Computed binder trials against ester cyclase

Target, ester cyclase from Actinomycetes (possibly one domain of it): MKDLVVQMISLLSDLVCTIDVGPLVDGDHVVVRWVATGHYGGGMPGAGAPVGREMTFHGTGILRIANDRVIEYWLNADTLDLMTQLPVGAG
Starting design, a 93-residue minibinder: SNKRDAAIIKAYVIVSAALDLLEFQIEKQIKKSKGDKKAVKELKKLLKQIKKLKKEHKKDMKQPPDMEKLKKVIEKLIIIILKFQKVVFRLSQ

Predicted starting complex, target first:
């Protein structure tokens, strides 16, 4: 599922990101909910959406630090947001 | 107010460390991608963007805590991470 999410995002241009929840800080973690907008460039098999369609999707970001070093960052994007915007009502 | 400022300052530190890690990961990927001229070009562009963002964040850290500036840096960081994942994904194909 990570690969599908990354594949779908890779077909978008002009990405803009805003934070709509957070940043929330607790201990060694920073957590954000973000929303991104981009424009579909085509290339998703089976999708009926026109090239240039503006797409909006949400995600979560987590940063974790240990011993004054970041040991991971993690992003998750809502795949369902993207899937429902491509084929539904293509027209 | 003091509790909020302390949280913003802590987040600045965590974000600064995240920027360092991402820079390191991009540099490592460039080395792994020798011989793929197109991938190296894309990765070097991202590396330039992360270096610029690190400079912006360092300047922000010298100022009083500002949630809007912190949000802007995190938003830009997310965009760079997404673009980096796109390159890594294509290289795995």
């Amino acid at each position: 599922m990570k690969d599908l999410v990354v594949q779908m995002i890779s077909l978008l241009s002009d990405l803009v990101c805003t934070i709509d929840v957070g940043p929330l800080v607790d201990g060694d973690h920073v957590v954000v909910r973000w929303v991104a907008t981009g424009h579909y460039g085509g290339g998703m098999p089976g999708a009926g959406a026109p090239v240039g369609r503006e797409m909006t999707f949400h995600g979560t970001g987590i940063l974790r630090i240990a011993n004054d070093r970041v040991i991971e960052y993690w992003l998750n994007a809502d795949t369902l947001d993207l899937m429902t915007q491509l084929p539904v009502g293509a027209g | 107010s003091n509790k909020r400022d302390a949280a913003i300052i802590k987040a600045y530190v965590i974000v600064s460390a995240a920027l360092d890690l991402l820079e390191f990961q991009i540099e490592k990927q460039i080395k792994k991608s020798k011989g793929d001229k197109k991938a190296v070009k894309e990765l070097k562009k991202l590396l330039k963007q992360i270096k610029k963002l690190k400079k912006e964040h360092k300047k922000d850290m010298k100022q009083p805590p500002d949630m809007e500036k912190l949000k802007k840096v995190i938003e830009k960081l997310i965009i760079i991470i997404l673009k980096f994942q796109k390159v890594v994904f294509r290289l795995s194909q």

Every structure here is a model, and every verdict on binding is a prediction scored from the modelled interface, not a measurement.

1. The first mutant carries A18F/K71N/E75N, and its predicted affinity, set against the working design, comes out far behind. Binder A18, on helix 1, rests against target L63 and V70. On helix 3, K71 lies over target I19 and P23, while E75 covers C17, T18 and I19 and hydrogen-bonds to the backbone of I19. The model of the mutant does not settle on a reliable placement, so its new contacts can't be read. One plausible factor is that asparagine is shorter than lysine or glutamate and reaches less far, but the three swaps are not separated. The starting residues stay.

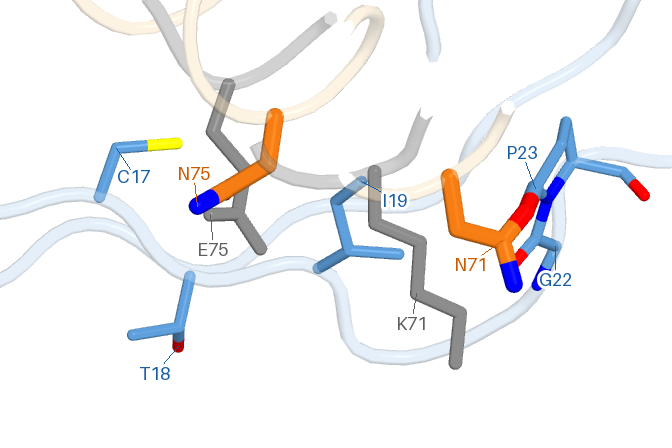
Close-up of K71N and E75N, with the old side chains in gray, the new ones in orange and target residues C17, T18, I19, G22 and P23 in blue. Throughout, dashed lines are the polar contacts of just the one model drawn; a bond that most other predictions lack is treated as absent in the text.

2. The K10R/F89W mutant shows improved predicted binding to the target. F89 sits near the end of binder helix 3, against D3, V6 and Q7 of a target helix, and W89 covers the same three residues. R10, on helix 1, stays on target V25, though the side-chain hydrogen bond that K10 made to the backbone of G27 is absent from this model. Binder A11 now reaches V25 and L82 reaches M1. Tryptophan's larger aromatic surface may contribute, but the pair is untested apart. Both swaps enter the working design.

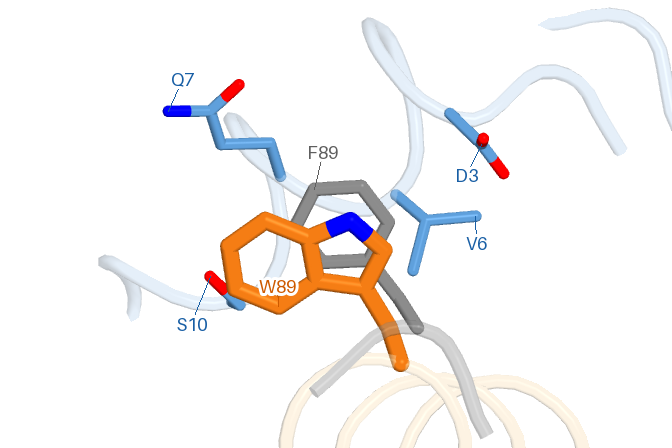
Close-up of F89W beside target residues D3, V6, Q7 and S10.

3. The next mutant is R4E/A18G. Its modelled effect on target engagement is about nil: comparable to the working design. R4, near the start of helix 1, has no steady contact with the target, and neither does E4, so reversing that charge changes nothing visible at the interface. A18 rests on target L63; G18, with no side chain to offer, only brushes L63 and V70. The likely reading is that a methyl group contributes little here. The working design keeps R4 and A18.

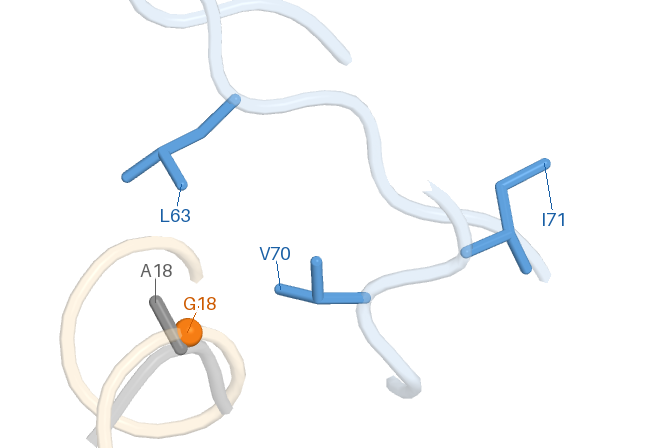
Close-up of A18G beside target residues L63, V70 and I71.

4. I79V/K83E/Q85R is the next mutant, and the change seems to help, by prediction. On binder helix 3, V79 keeps all of I79's contacts with target L15, V16 and C17. K83 has no steady contact, while E83 grazes L15. Q85 lies against target M1; R85 instead covers L75 and its side chain hydrogen-bonds to the L75 backbone. Nearby, K86 adds contact with target I9 and moves its hydrogen bond from the backbone of S10 to that of L12, while L82 leaves M1. The new polar contact at R85 is a reasonable candidate for the gain, though not an isolated one. All three swaps are carried forward.

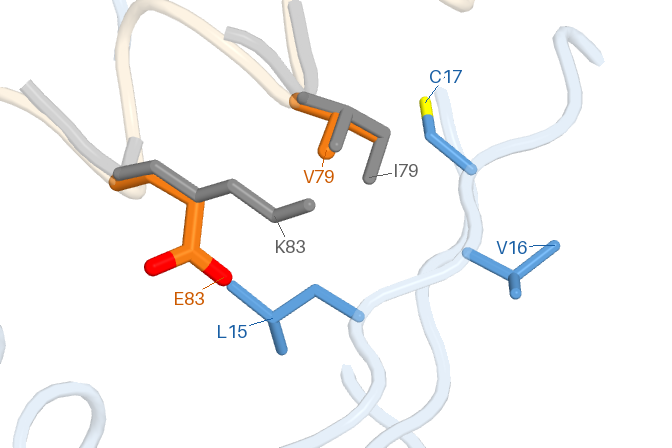
Close-up of I79V and K83E beside target residues L15, V16 and C17.

5. The I14R/I81L/E83Y mutant is predicted to fall far behind the working design in affinity. I14, in the middle of binder helix 1, nestles among target D28, H29, V30, L63 and I65. R14 keeps only V30 and I65 and adds a side-chain hydrogen bond to the G27 backbone. L81 holds the same Y73 and L75 contacts as I81, and Y83 rests on L15. R85 even gains a salt bridge with target D3, yet R10 and A11 leave V25 and Q25 leaves Y73. Putting a charged side chain where a greasy one fits is the probable fault. None of the swaps is kept.

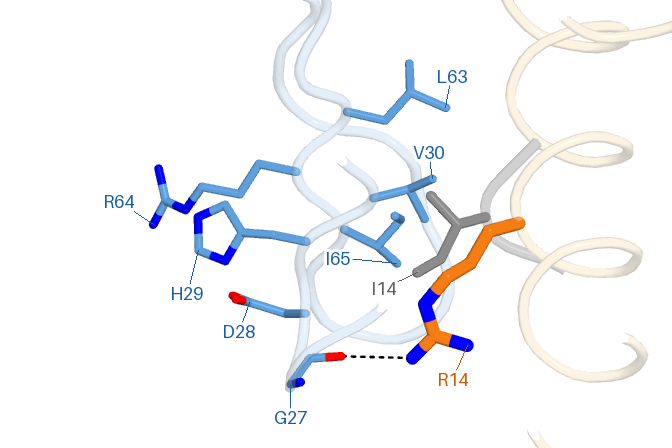
Close-up of I14R beside target residues G27, D28, H29, V30, L63, R64 and I65.

6. R10K/I74V/E75W shows greatly reduced predicted binding. In the working design R10 touches target V25, hydrogen-bonds to the G27 backbone and forms a salt bridge with D28; K10 keeps the first two and loses the third. On helix 3, V74 holds I19 but trades P23 for V32. W75 still covers target C17, T18 and I19, but cannot replace the side-chain hydrogen bond E75 makes to the I19 backbone. Elsewhere A11 leaves V25, V79 leaves L15 and W89 leaves D3. Lost polar contacts may explain much of this, without showing which swap matters most. The working design is unchanged.

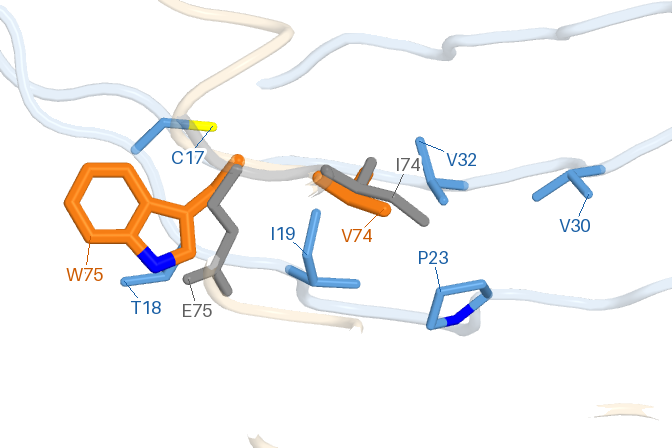
Close-up of I74V and E75W beside target residues C17, T18, I19, P23, V30 and V32.

7. For the Q25V/R85E/R90F mutant, modelled target engagement is reduced relative to the working design. Q25, on binder helix 1, both touches and hydrogen-bonds to target Y73, and V25 does neither. R85 gives up its place on L75 and the hydrogen bond to that residue's backbone; E85 merely skims V6 and Y73. R90, close to the end of helix 3, grazes target S10, while F90 finds nothing steady. L21 and I81 also drift off Y73. A nonpolar valine cannot hydrogen-bond through its side chain, which may be part of the loss. The three original residues remain.

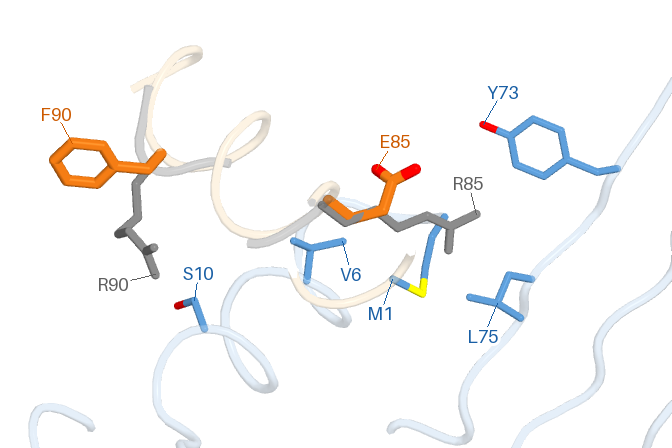
Close-up of R85E and R90F beside target residues M1, V6, S10, Y73 and L75.

8. The A7L/A18S mutant comes next, and the change seems to do nothing in the prediction. A7 sits early on binder helix 1 and only grazes target V25; the larger L7 rests on it properly. S18 gives up A18's fuller contact with L63 for light touches on L63, I71 and Y73. Binder L77, on helix 3, picks up L63. The extra greasy contact and the weaker one at position 18 may offset each other, but the mutant cannot prove it. A7 and A18 are retained.

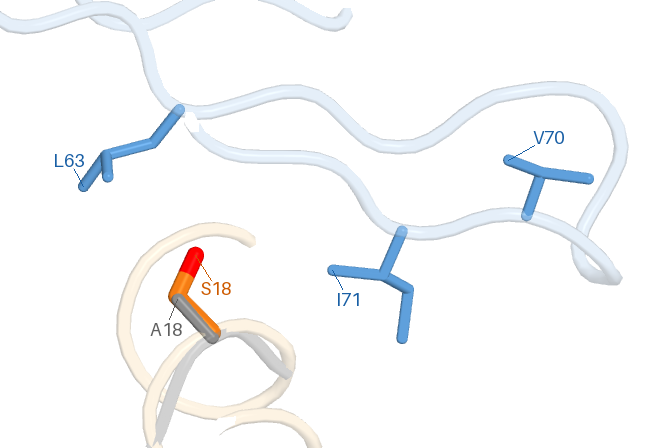
Close-up of A18S beside target residues L63, V70 and I71.

9. L70A/V79I comes out even with the working design in predicted affinity. L70, at the start of binder helix 3, rests on target P23, and A70 is too short to keep a steady contact there. I79 holds exactly what V79 holds: L15, V16 and C17. A11 also leaves V25. Losing L70's contact may cost little because M67, K71 and I74 in the working design cover P23 as well. L70 and V79 stay.

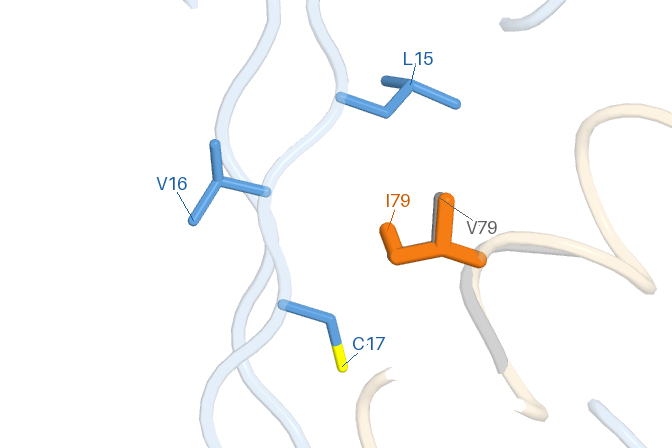
Close-up of V79I beside target residues L15, V16 and C17.

10. The R10T/A11W/W89H mutant shows much poorer predicted binding to the target. R10 and A11 are neighbors on binder helix 1, both touching target V25, with R10 also bonded to the G27 backbone and to D28. W89, on helix 3, covers D3, V6 and Q7. The mutant's modelled placement is unreliable, so no new contacts can be listed. Threonine is short and uncharged, so it cannot form arginine's salt bridge with D28; that may contribute, alongside whatever the other two swaps do. All three are dropped.

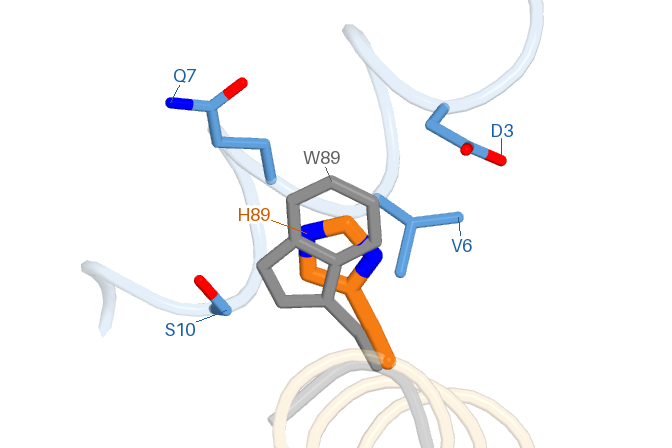
Close-up of W89H, with the variant laid onto the earlier design's pose, beside target residues D3, V6, Q7 and S10.

11. With A18G/L21F/D36N, modelled target engagement is improved relative to the working design. On binder helix 1, F21 touches the same target residues as L21, V70 and Y73. G18 only brushes L63 and V70, and Q25 loses both its contact and its hydrogen bond with Y73. Position 36 lies in a loop and has no steady target contact before or after. A18G made no clear difference when paired with R4E, so the broader aromatic F21 is a likelier contributor, though D36N is never tested separately. G18, F21 and N36 join the working design.

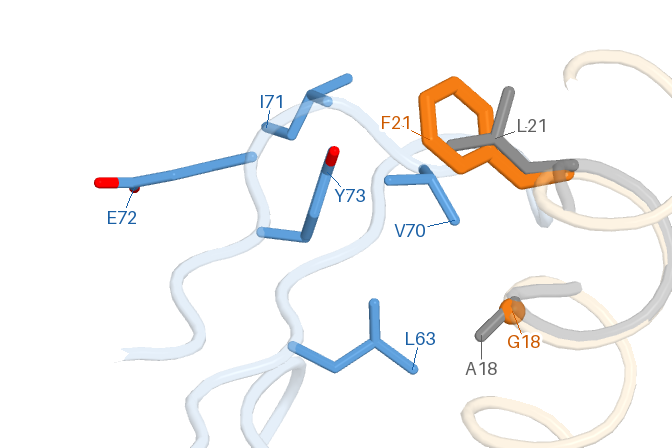
Close-up of A18G and L21F beside target residues L63, V70, I71, E72 and Y73.

12. The F21E/L82V/R85A mutant follows, and the change seems to hurt badly, by prediction. E21 keeps target V70 but loses Y73. On helix 3, L82 reaches L15, W34 and L75, whereas the smaller V82 holds only L15. A85 has no means of making R85's side-chain hydrogen bond to the L75 backbone and just skims V6. V79 also leaves C17. The simplest inference is lost contact surface at several places at once, with no way to rank them. The working design stands.

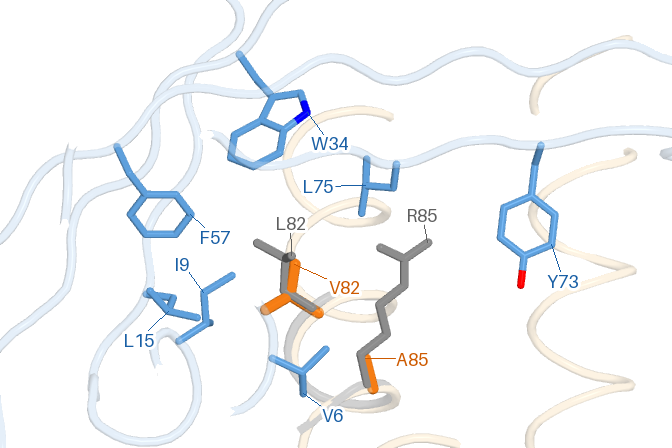
Close-up of L82V and R85A beside target residues V6, I9, L15, W34, F57, Y73 and L75.

13. I14Y/G18D lands far behind the working design in predicted affinity. Y14 gains contact with target G27 and a side-chain hydrogen bond to its backbone, and keeps D28, V30 and I65, but loses H29 and L63, the same two that R14 lost. D18 now presses on target I71, as does F21. R10 drops V25 and its salt bridge with D28, and L82 drops L75. A charged aspartate against nonpolar I71 is a poor match and may add to the damage. I14 and G18 are kept.

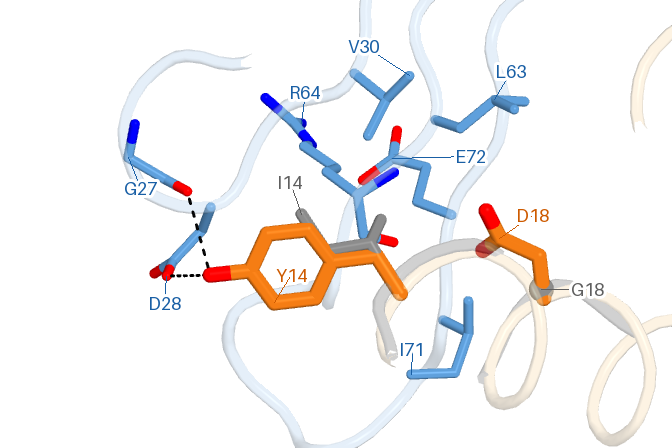
Close-up of I14Y and G18D beside target residues G27, D28, V30, L63, R64, I71 and E72.

14. The R10K/W89F mutant shows reduced predicted binding to the target. K10 only skims V25, G27 and D28, where R10 has firm contact, a backbone hydrogen bond and a salt bridge. F89 sits on target D3, V6 and Q7, while W89 in the working design covers V6, Q7 and S10. Phenylalanine is the smaller aromatic, but the looser hold at position 10 is the clearer change in the model. The two effects remain entangled, and R10 and W89 stay.

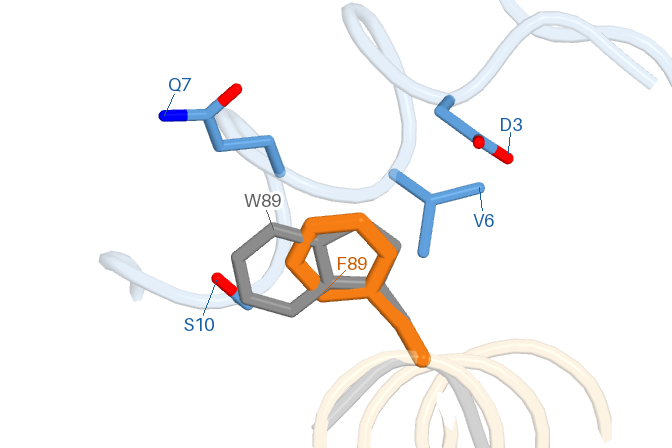
Close-up of W89F beside target residues D3, V6, Q7 and S10.

15. For F21Y/I81V/E83D, modelled target engagement is comparable to the working design. Y21 remains on target V70 and Y73, V81 remains on L75, and D83 grazes L15 just as E83 does. K86 picks up L15 as well. Each swap preserves the general character of the side chain, which probably explains the flat result. The working design keeps F21, I81 and E83.

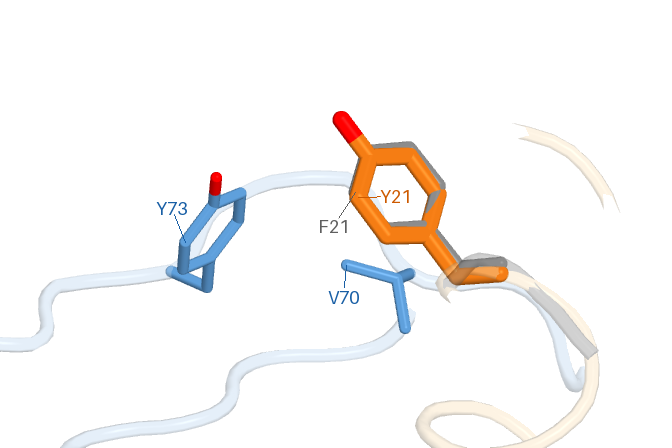
Close-up of F21Y beside target residues V70 and Y73.

16. In the V13A/L82R/K86E mutant, the change seems to hurt a great deal, again by prediction. V13, on binder helix 1, grazes target I65 and D68, and A13 has no steady contact. R82 stays on L15 and L75 but loses W34. E86 still covers I9 and S10, with its side-chain hydrogen bond now going to the S10 backbone instead of L12's. A charged arginine suits the nonpolar surroundings of position 82 poorly, a likely but unisolated cause. All three swaps are discarded.

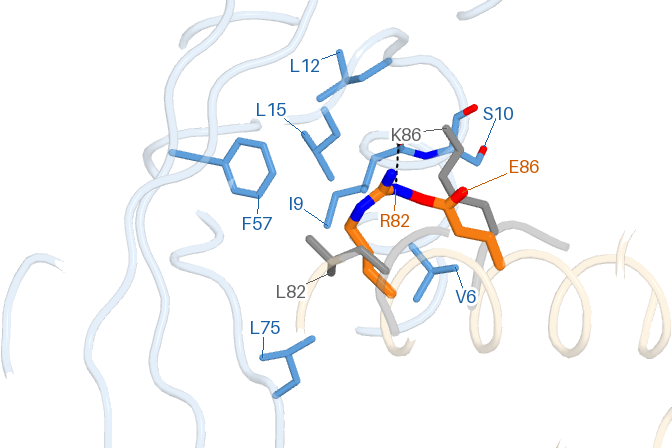
Close-up of L82R and K86E beside target residues V6, I9, S10, L12, L15, F57 and L75.

17. V13K/R85L/R90D comes out well behind the working design in predicted affinity. K13, like A13, has no steady target contact. L85 skims V6 and forfeits both the L75 contact and the side-chain hydrogen bond to its backbone, which a nonpolar leucine cannot make. D90 grazes target S10 as R90 does. Binder I78 also leaves L75. The loss at position 85 is the most visible, though the swaps came together. None is carried forward.

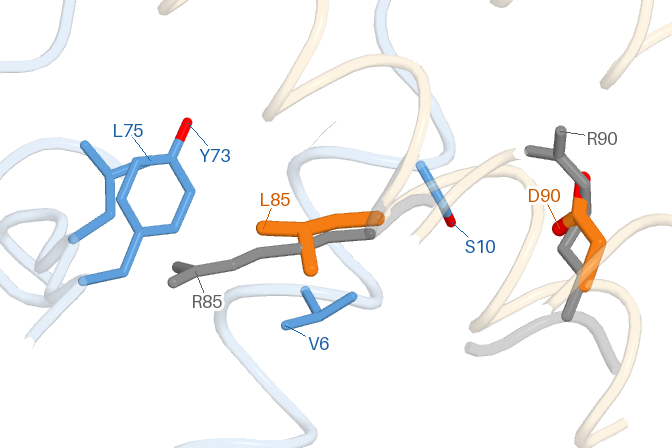
Close-up of R85L and R90D beside target residues V6, S10, Y73 and L75.

The best design overall is therefore the mutant from trial 11, which combines K10R, A18G, L21F, D36N, I79V, K83E, Q85R and F89W. It is predicted to bind far better than the starting design.

Final design: SNKRDAAIIRAYVIVSAGLDFLEFQIEKQIKKSKGNKKAVKELKKLLKQIKKLKKEHKKDMKQPPDMEKLKKVIEKLIVIILEFRKVVWRLSQ

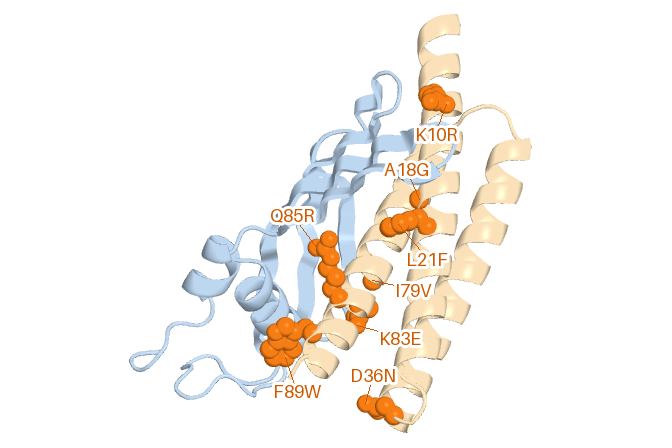
The whole final complex, with the target in pale blue, the binder in pale orange and the side chains that differ from the start as orange spheres.

What this target wants, as far as the predictions go, is a binder with two helices that are greasy in the middle and polar at a few chosen points. On helix 1, they favor isoleucine at 14, among target V30, L63 and I65; both arginine and tyrosine there came with large losses. Position 18 accepts alanine, glycine or serine, while the mutants with phenylalanine or aspartate did badly. Position 21 favors an aromatic side chain against V70 and Y73, with phenylalanine and tyrosine about equal.

On helix 3, I78, V79, I81 and L82 line target C17, L15, W34 and L75. Valine and isoleucine look interchangeable at 79, and valine is tolerated at 81, but both replacements for L82 lost W34 in mutants that fared poorly. Tryptophan is the favored residue at 89, against V6, Q7 and S10.

The polar points appear to matter as well: R10 for D28 and the G27 backbone, E75 for the I19 backbone, and R85 for the L75 backbone. Every replacement tried at these three positions in the designs that had them came with a predicted loss, though always alongside other swaps. The predictions therefore advise against charge in the greasy middle, bulk at position 18, and trading away these polar side chains.